# A Minibinder on the Surface of a Clostridium Clp Protease Subunit

The surface covered by this binder combined a helix near the target's amino terminus with neighboring strands and loops, presenting aromatic, aliphatic and polar side chains. It belonged to the proteolytic subunit of the ATP-dependent Clp protease from Clostridium.

Target sequence: MNIMEMEQVSANQGRIYLNGVVNEEMAVAVSYYANKIIENNKSYDSLGMKDKKIKTVTLLINSYGGSVIHGNAIIGNIKRLQKHKIKVIGVVESIAYSMAFDIIIHCDERIGYGLSQYLLHQTSFGQGGELKEFEREVEFQKKLWEKSADYYAKLTKIPRERINEIYDRKENFFFDAETALELGVIDKIMC

Starting design, a 65-residue minibinder with two helices: NEERIRELEREKLAALVRLIELMGQYYENESSPNGTAARQAEIMRELEEVTETITITRLMLAMLR

Co-folded model of the target and the binder:
Amino acid sequence: MNIMEMEQVSANQGRIYLNGVVNEEMAVAVSYYANKIIENNKSYDSLGMKDKKIKTVTLLINSYGGSVIHGNAIIGNIKRLQKHKIKVIGVVESIAYSMAFDIIIHCDERIGYGLSQYLLHQTSFGQGGELKEFEREVEFQKKLWEKSADYYAKLTKIPRERINEIYDRKENFFFDAETALELGVIDKIMC
Amino acid sequence: NEERIRELEREKLAALVRLIELMGQYYENESSPNGTAARQAEIMRELEEVTETITITRLMLAMLR
């Protein structure tokens, strides 16, 4: 059994691995697995096999972040699972940095290992090309940040003023599992 | 076999710790006056390798348990 087949078997059992970069490939895989779980549950309902439904999906997260657009697509699939009455548990084994931080805080239950570490910061982007394209990219990134900041304030105990300060200073706010628990980023530390 | 599971757990733990170490090096290089793009590219390559290791070891453990 190859790695892709093992990932599919794991996902069919409600475990999805989010390791490494948040990119299109990761977002597409999450969408595919979420669709399969939802469709399988519908089939179990129609066959009277409700005991076979997957009611919980666990995201195993070890990610340094990446694309905001694709990270938001992953969050959208978390919300789709939740809409279909599927609880989403996020587990950070090592790190949840940048967009992976955004992903974990949208989970229904959030668990961090004792060694887990977190980073909240504004998204960096490179500059090049035509001036008008640069202006559009800056405006788009500002809009994405404002939506993310609203969720940080709503889904954690981090004060909005602190979130604004992190953005304004371009701060890399690193913190450990104990601080993540205090800040409501995670609900439980697993030792 | 229980020895194989213990070996995989050790490999997974080492990879999780290494991921944290590499991210420390990443941000140290980014903020250092002596930091270089070449060093950053090396760290990113190692990050890809270690995150793949975490995935593989986790999947193998799931199959043995």
């Amino acid at each position: 059994m190859n790695i892709m087949e093992m990932e599919q078997v794991s996902a069919n059992q409600g475990r999805i691995y989010l390791n490494g970069v948040v990119n299109e490939e990761m977002a597409v895989a999450v969408s595919y697995y979420a669709n399969k779980i939802i469709e399988n549950n519908k089939s179990y309902d129609s066959l009277g096999m409700k005991d076979k439904k997957i009611k919980t999906v666990t995201l195993l997260i070890n990610s340094y972040g990446g694309s905001v657009i694709h990270g938001n697509a992953i969050i959208g699939n978390i919300k789709r699972l939740q809409k279909h009455k599927i609880k989403v548990i996020g587990v950070v084994e090592s790190i949840a940095y940048s967009m992976a931080f955004d992903i974990i805080i949208h989970c229904d239950e959030r668990i961090g290992y004792g060694l887990s570490q977190y980073l909240l910061h504004q998204t960096s982007f490179g500059q090049g090309g035509e001036l008008k394209e640069f202006e559009r990219e800056v405006e788009f990134q500002k809009k994405l940040w404002e939506k993310s900041a609203d969720y940080y304030a709503k889904l954690t105990k981090i004060p909005r003023e602190r979130i604004n300060e992190i953005y304004d200073r371009k701060e890399n706010f690193f913190f450990d599992a104990e601080t993540a628990l205090e800040l409501g980023v995670i609900d439980k530390i697993m030792c | 076999n229980e020895e194989r599971i213990r070996e995989l757990e050790r490999e997974k733990l080492a990879a999780l710790v290494r991921l944290i170490e590499l991210m420390g090096q990443y941000y140290e290089n980014e903020s250092s006056p002596n930091g270089t793009a070449a060093r950053q590219a090396e760290i990113m390559r190692e990050l890809e390798e270690v995150t793949e290791t975490i995935t593989i070891t986790r999947l193998m453990l799931a199959m043995l348990r």

Every structure, gain, loss and neutral result described here was a computational estimate rather than a measurement. Each candidate carried one change to the binder and was compared with the reference, the best design so far.

## Alanine 62 to aspartate

Predicted affinity increased when alanine 62 became aspartate. On the binder's second helix, alanine had only grazed the target's Arg15 and Tyr17. Aspartate formed a salt bridge with the arginine and a hydrogen bond with the tyrosine, plausibly outweighing a backbone hydrogen bond lost between binder Leu16 and target Ser94. This candidate became the reference.

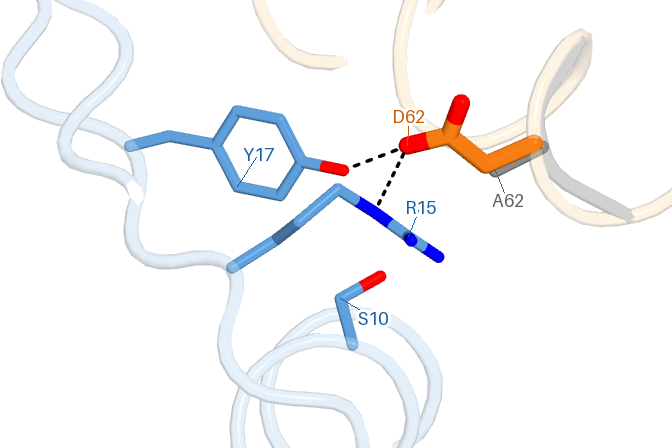
Alanine 62 (old side chain, gray) to aspartate (new, orange), with target Ser10, Arg15 and Tyr17 in blue. Each close-up shows one of several predicted models, with close polar atoms joined by dashes; the text counts only contacts that most of the models share.

## Leucine 19 to phenylalanine

Changing leucine 19 to phenylalanine had an unfavorable predicted effect on binding. Leucine, on the first helix, lay against target Asn62 and Ile95; the ring also reached Ser63 and Tyr64. The added contacts did not explain the decline, though a rigid ring may have fitted less comfortably. Leucine stayed.

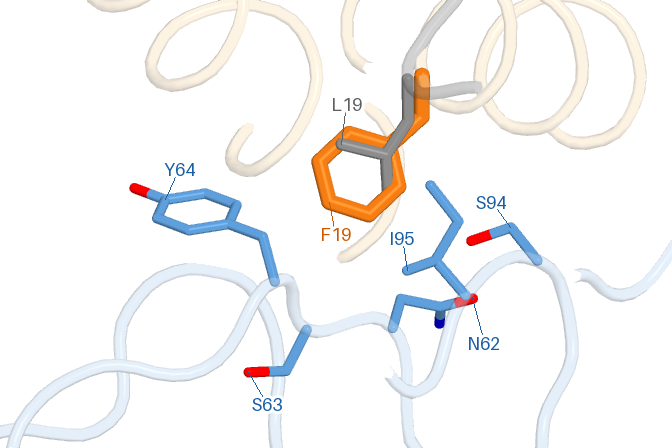
Leucine 19 to phenylalanine, with target Asn62, Ser63, Tyr64, Ser94 and Ile95.

## Arginine 58 to glutamine

The arginine 58 to glutamine candidate was predicted to outperform the reference. On the second helix, arginine had rested against target Tyr17 and Leu60 and formed a salt bridge with Glu93. Glutamine kept only the Tyr17 contact, while binder Asp62 gained a hydrogen bond to target Ser10. A shorter, neutral polar group perhaps suited a site where binder Lys12 already paired with Glu93. Glutamine was carried forward.

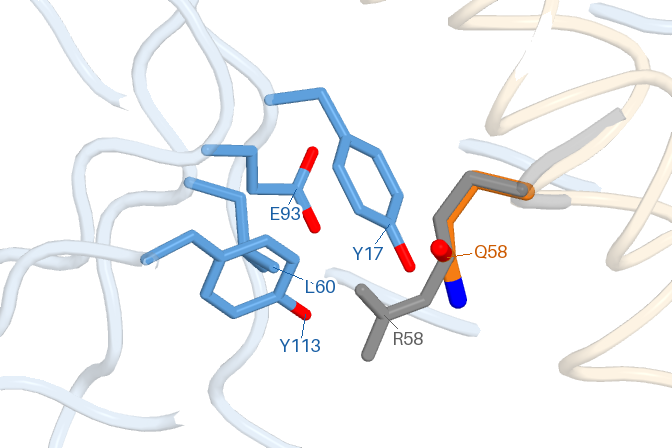
Arginine 58 to glutamine, with target Tyr17, Leu60, Glu93 and Tyr113.

## Glutamine 58 to isoleucine

Changing glutamine 58 to isoleucine weakened the modelled interaction. Both residues leaned on target Tyr17, and binder Met63 gained contact with target Val9, so the contacts offered no clear cause. Possibly a branched hydrocarbon was ill suited to the polar surroundings. Glutamine remained.

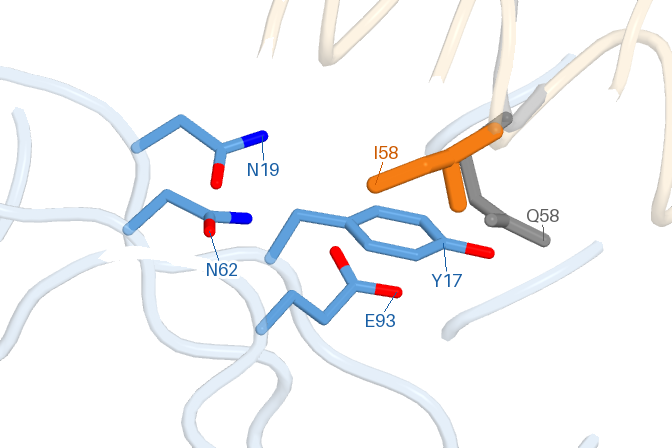
Glutamine 58 to isoleucine, with target Tyr17, Asn19, Asn62 and Glu93.

## Threonine 55 to serine

Computed affinity held steady when threonine 55 became serine. Either residue, on the second helix, made a hydrogen bond to target Asn19, suggesting that threonine's methyl group added little. The reference kept threonine.

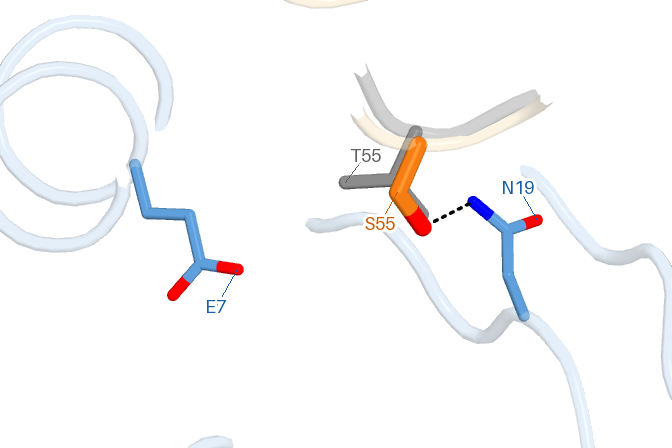
Threonine 55 to serine, with target Glu7 and Asn19.

## Asparagine 34 to glycine

Changing asparagine 34 to glycine had no appreciable predicted effect. Neither residue made lasting contact with the target from this position in the binder's connecting loop. The change was not kept.

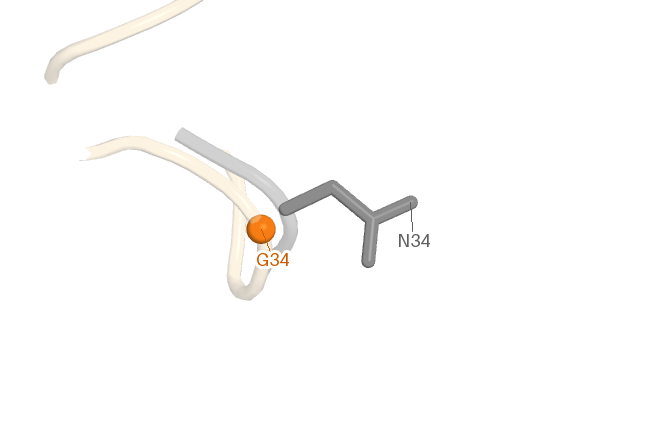
Asparagine 34 to glycine, with no target residue near enough to show.

## Leucine 59 to tryptophan

The leucine 59 to tryptophan candidate performed on par with the reference in the predictions. Leucine, on the second helix, touched target Met6, Glu7 and Tyr17. Tryptophan also reached Ile3, but binder Ile56 lost its own contact there. New hydrogen bonds, from binder Gln58 to target Asn19 and Glu93 and a backbone bond between binder Asp62 and target Gln13, brought no net advantage. Leucine was retained.

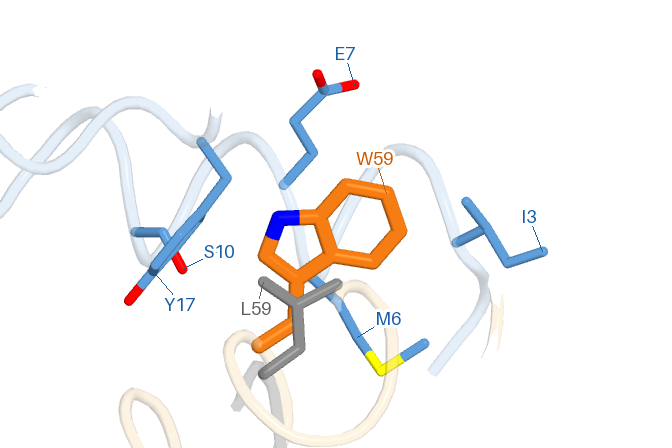
Leucine 59 to tryptophan, with target Ile3, Met6, Glu7, Ser10 and Tyr17.

## Tyrosine 27 to isoleucine

Changing tyrosine 27 to isoleucine made the predicted interaction weaker. From the first helix, tyrosine had spanned target Tyr97, Leu119 and Phe174, whereas isoleucine reached only Phe174. This hydrophobic patch apparently needed the length and breadth of the ring, and tyrosine stayed.

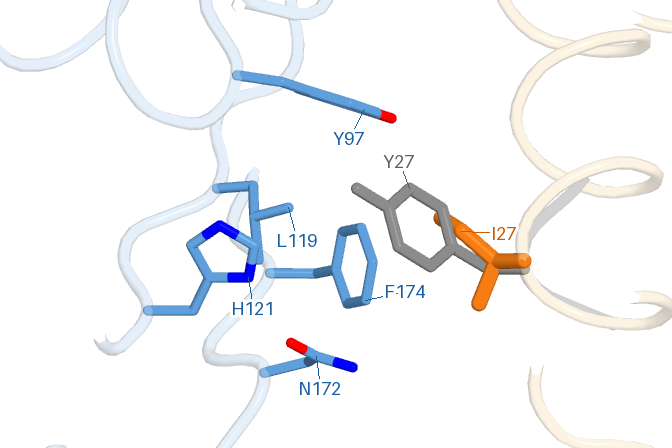
Tyrosine 27 to isoleucine, with target Tyr97, Leu119, His121, Asn172 and Phe174.

## Isoleucine 56 to phenylalanine

Expected affinity was maintained when isoleucine 56 became phenylalanine. Both side chains extended from the second helix onto target Ile3, and the larger one found no new partner. The reference was unchanged.

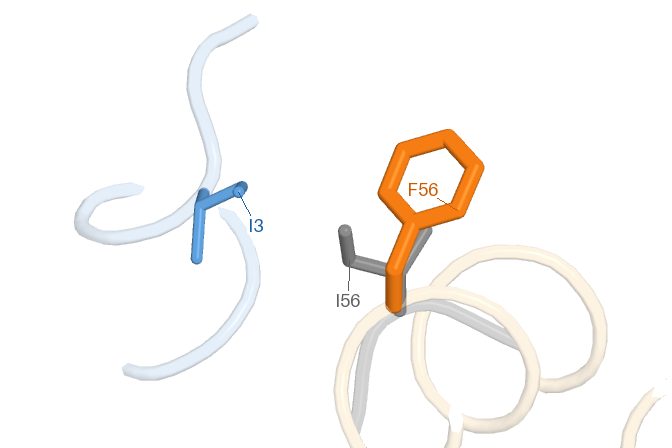
Isoleucine 56 to phenylalanine, with target Ile3.

## Threonine 55 to tyrosine

The computed effect of threonine 55 to tyrosine was unfavorable. Tyrosine gave up the hydrogen bond to target Asn19, formed one with Glu7, and lay across Glu7, Tyr17 and Asn19. Binder Thr51 also lost contact with Asn19. Since serine had been tolerated, the site seemed to prefer a small residue holding its hydroxyl near the helix. Threonine remained.

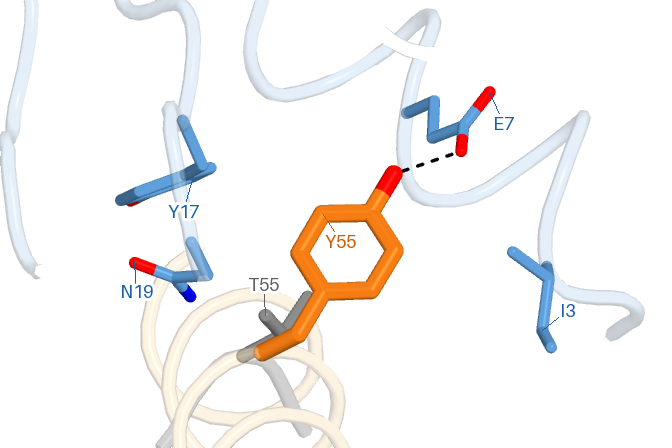
Threonine 55 to tyrosine, with target Ile3, Glu7, Tyr17 and Asn19.

## Aspartate 62 to alanine

The aspartate 62 to alanine candidate was predicted to do better than the reference. The salt bridge to target Arg15 and hydrogen bonds to Ser10 and Tyr17 vanished, leaving only faint contact with the latter two. Binder Gln58, however, gained hydrogen bonds to target Asn19 and Glu93. These may have helped, although they had also appeared with tryptophan 59 without net benefit. Aspartate had been favored alongside Arg58, and alanine alongside Gln58, so the positions appeared interdependent. This candidate became the reference.

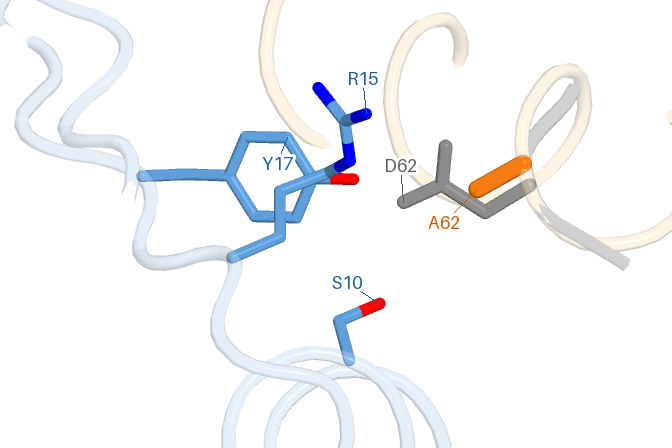
Aspartate 62 to alanine, with target Ser10, Arg15 and Tyr17.

## Isoleucine 56 to methionine

Changing isoleucine 56 to methionine left the modelled interaction neither stronger nor weaker. Methionine kept the contact with target Ile3 and added Met6. As with phenylalanine, the position seemed indifferent to hydrophobic shape. Isoleucine was kept.

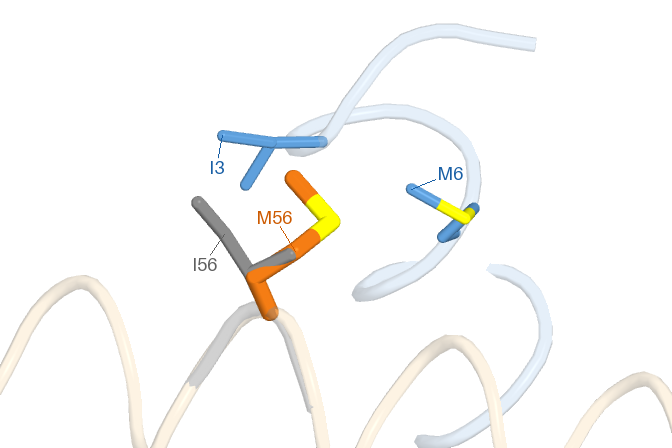
Isoleucine 56 to methionine, with target Ile3 and Met6.

## Methionine 44 to valine

Predicted affinity stayed about level when methionine 44 became valine. Methionine had reached from the second helix to target Tyr64, while the shorter valine made no persistent contact. That contact was probably dispensable, perhaps because other binder residues also covered the ring. The reference retained methionine.

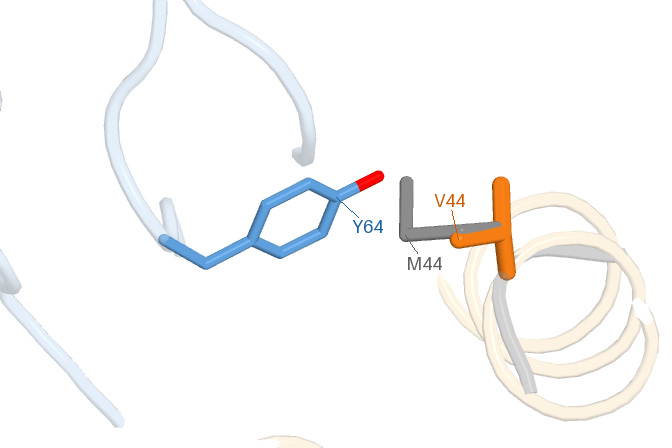
Methionine 44 to valine, with target Tyr64.

## Methionine 23 to leucine

Changing methionine 23 to leucine had an adverse predicted effect on binding. Methionine, on the first helix, met target Tyr64 and Tyr97; leucine touched both and added Ile95. Yet binder Met44 lost target Tyr64, and binder Ile54 lost target Asn62. The branched side chain may have disturbed how the second helix settled, so methionine stayed.

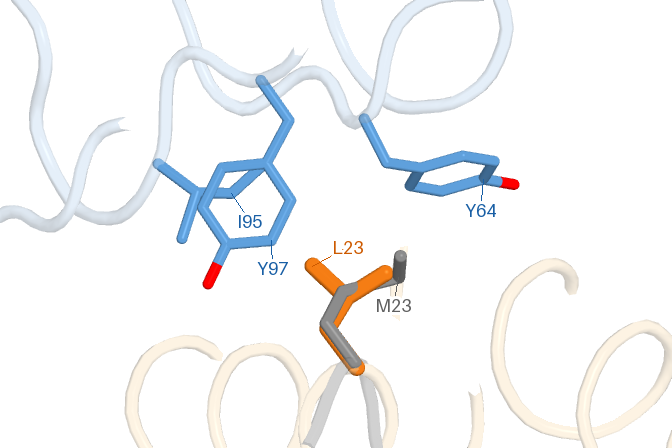
Methionine 23 to leucine, with target Tyr64, Ile95 and Tyr97.

## Asparagine 34 to aspartate

The asparagine 34 to aspartate candidate matched the reference in computed binding. Like asparagine and glycine, aspartate formed no stable target contact from the loop, which likely explained why its charge mattered little. It was not adopted.

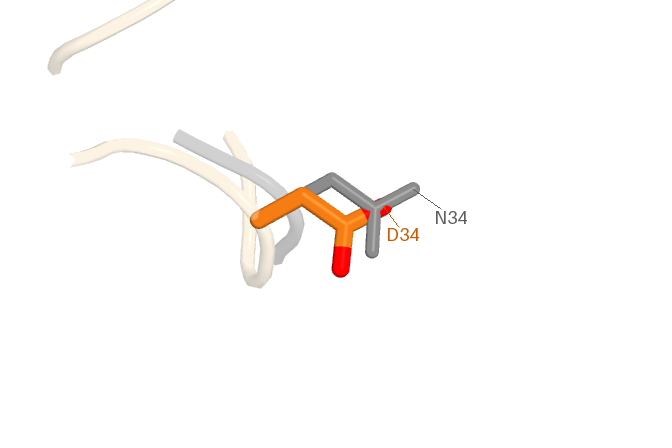
Asparagine 34 to aspartate, with no target residue close enough to draw.

## The resulting design

The best design overall came from returning aspartate 62 to alanine: NEERIRELEREKLAALVRLIELMGQYYENESSPNGTAARQAEIMRELEEVTETITITQLMLAMLR

Its interface was modelled with confidence, and its predicted binding was far better than the starting design's. The only remaining difference was arginine 58 to glutamine, which therefore accounted for the gain.

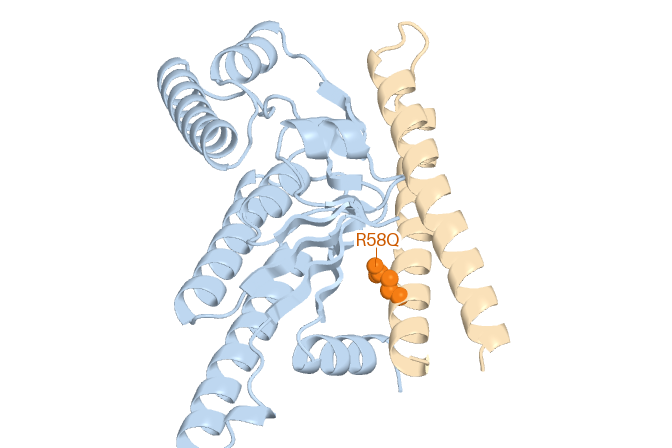
The final complex, with the target pale blue, the binder pale orange and the side chain differing from the start as orange spheres.

## What the predictions favored

On the binder's first helix, the predictions favored an aromatic Tyr27 over target Tyr97, Leu119 and Phe174, a flexible Met23 against target Tyr64 and Tyr97, and a modestly sized Leu19 against target Asn62 and Ile95. Binder Lys12, Leu16 and Ile20 also made contact but went untested.

On the second helix, they favored neutral, polar Gln58 bridging target Asn19 and Glu93, paired with alanine at 62, and a small hydroxyl residue at 55 for target Asn19. Binder positions 56 and 59 accepted larger hydrophobic residues without benefit, while 34 and 44 tolerated the changes tried.

The choices to avoid, by these predictions, were phenylalanine at 19, leucine at 23, isoleucine at 27, tyrosine at 55, arginine or isoleucine at 58, and aspartate at 62 alongside Gln58.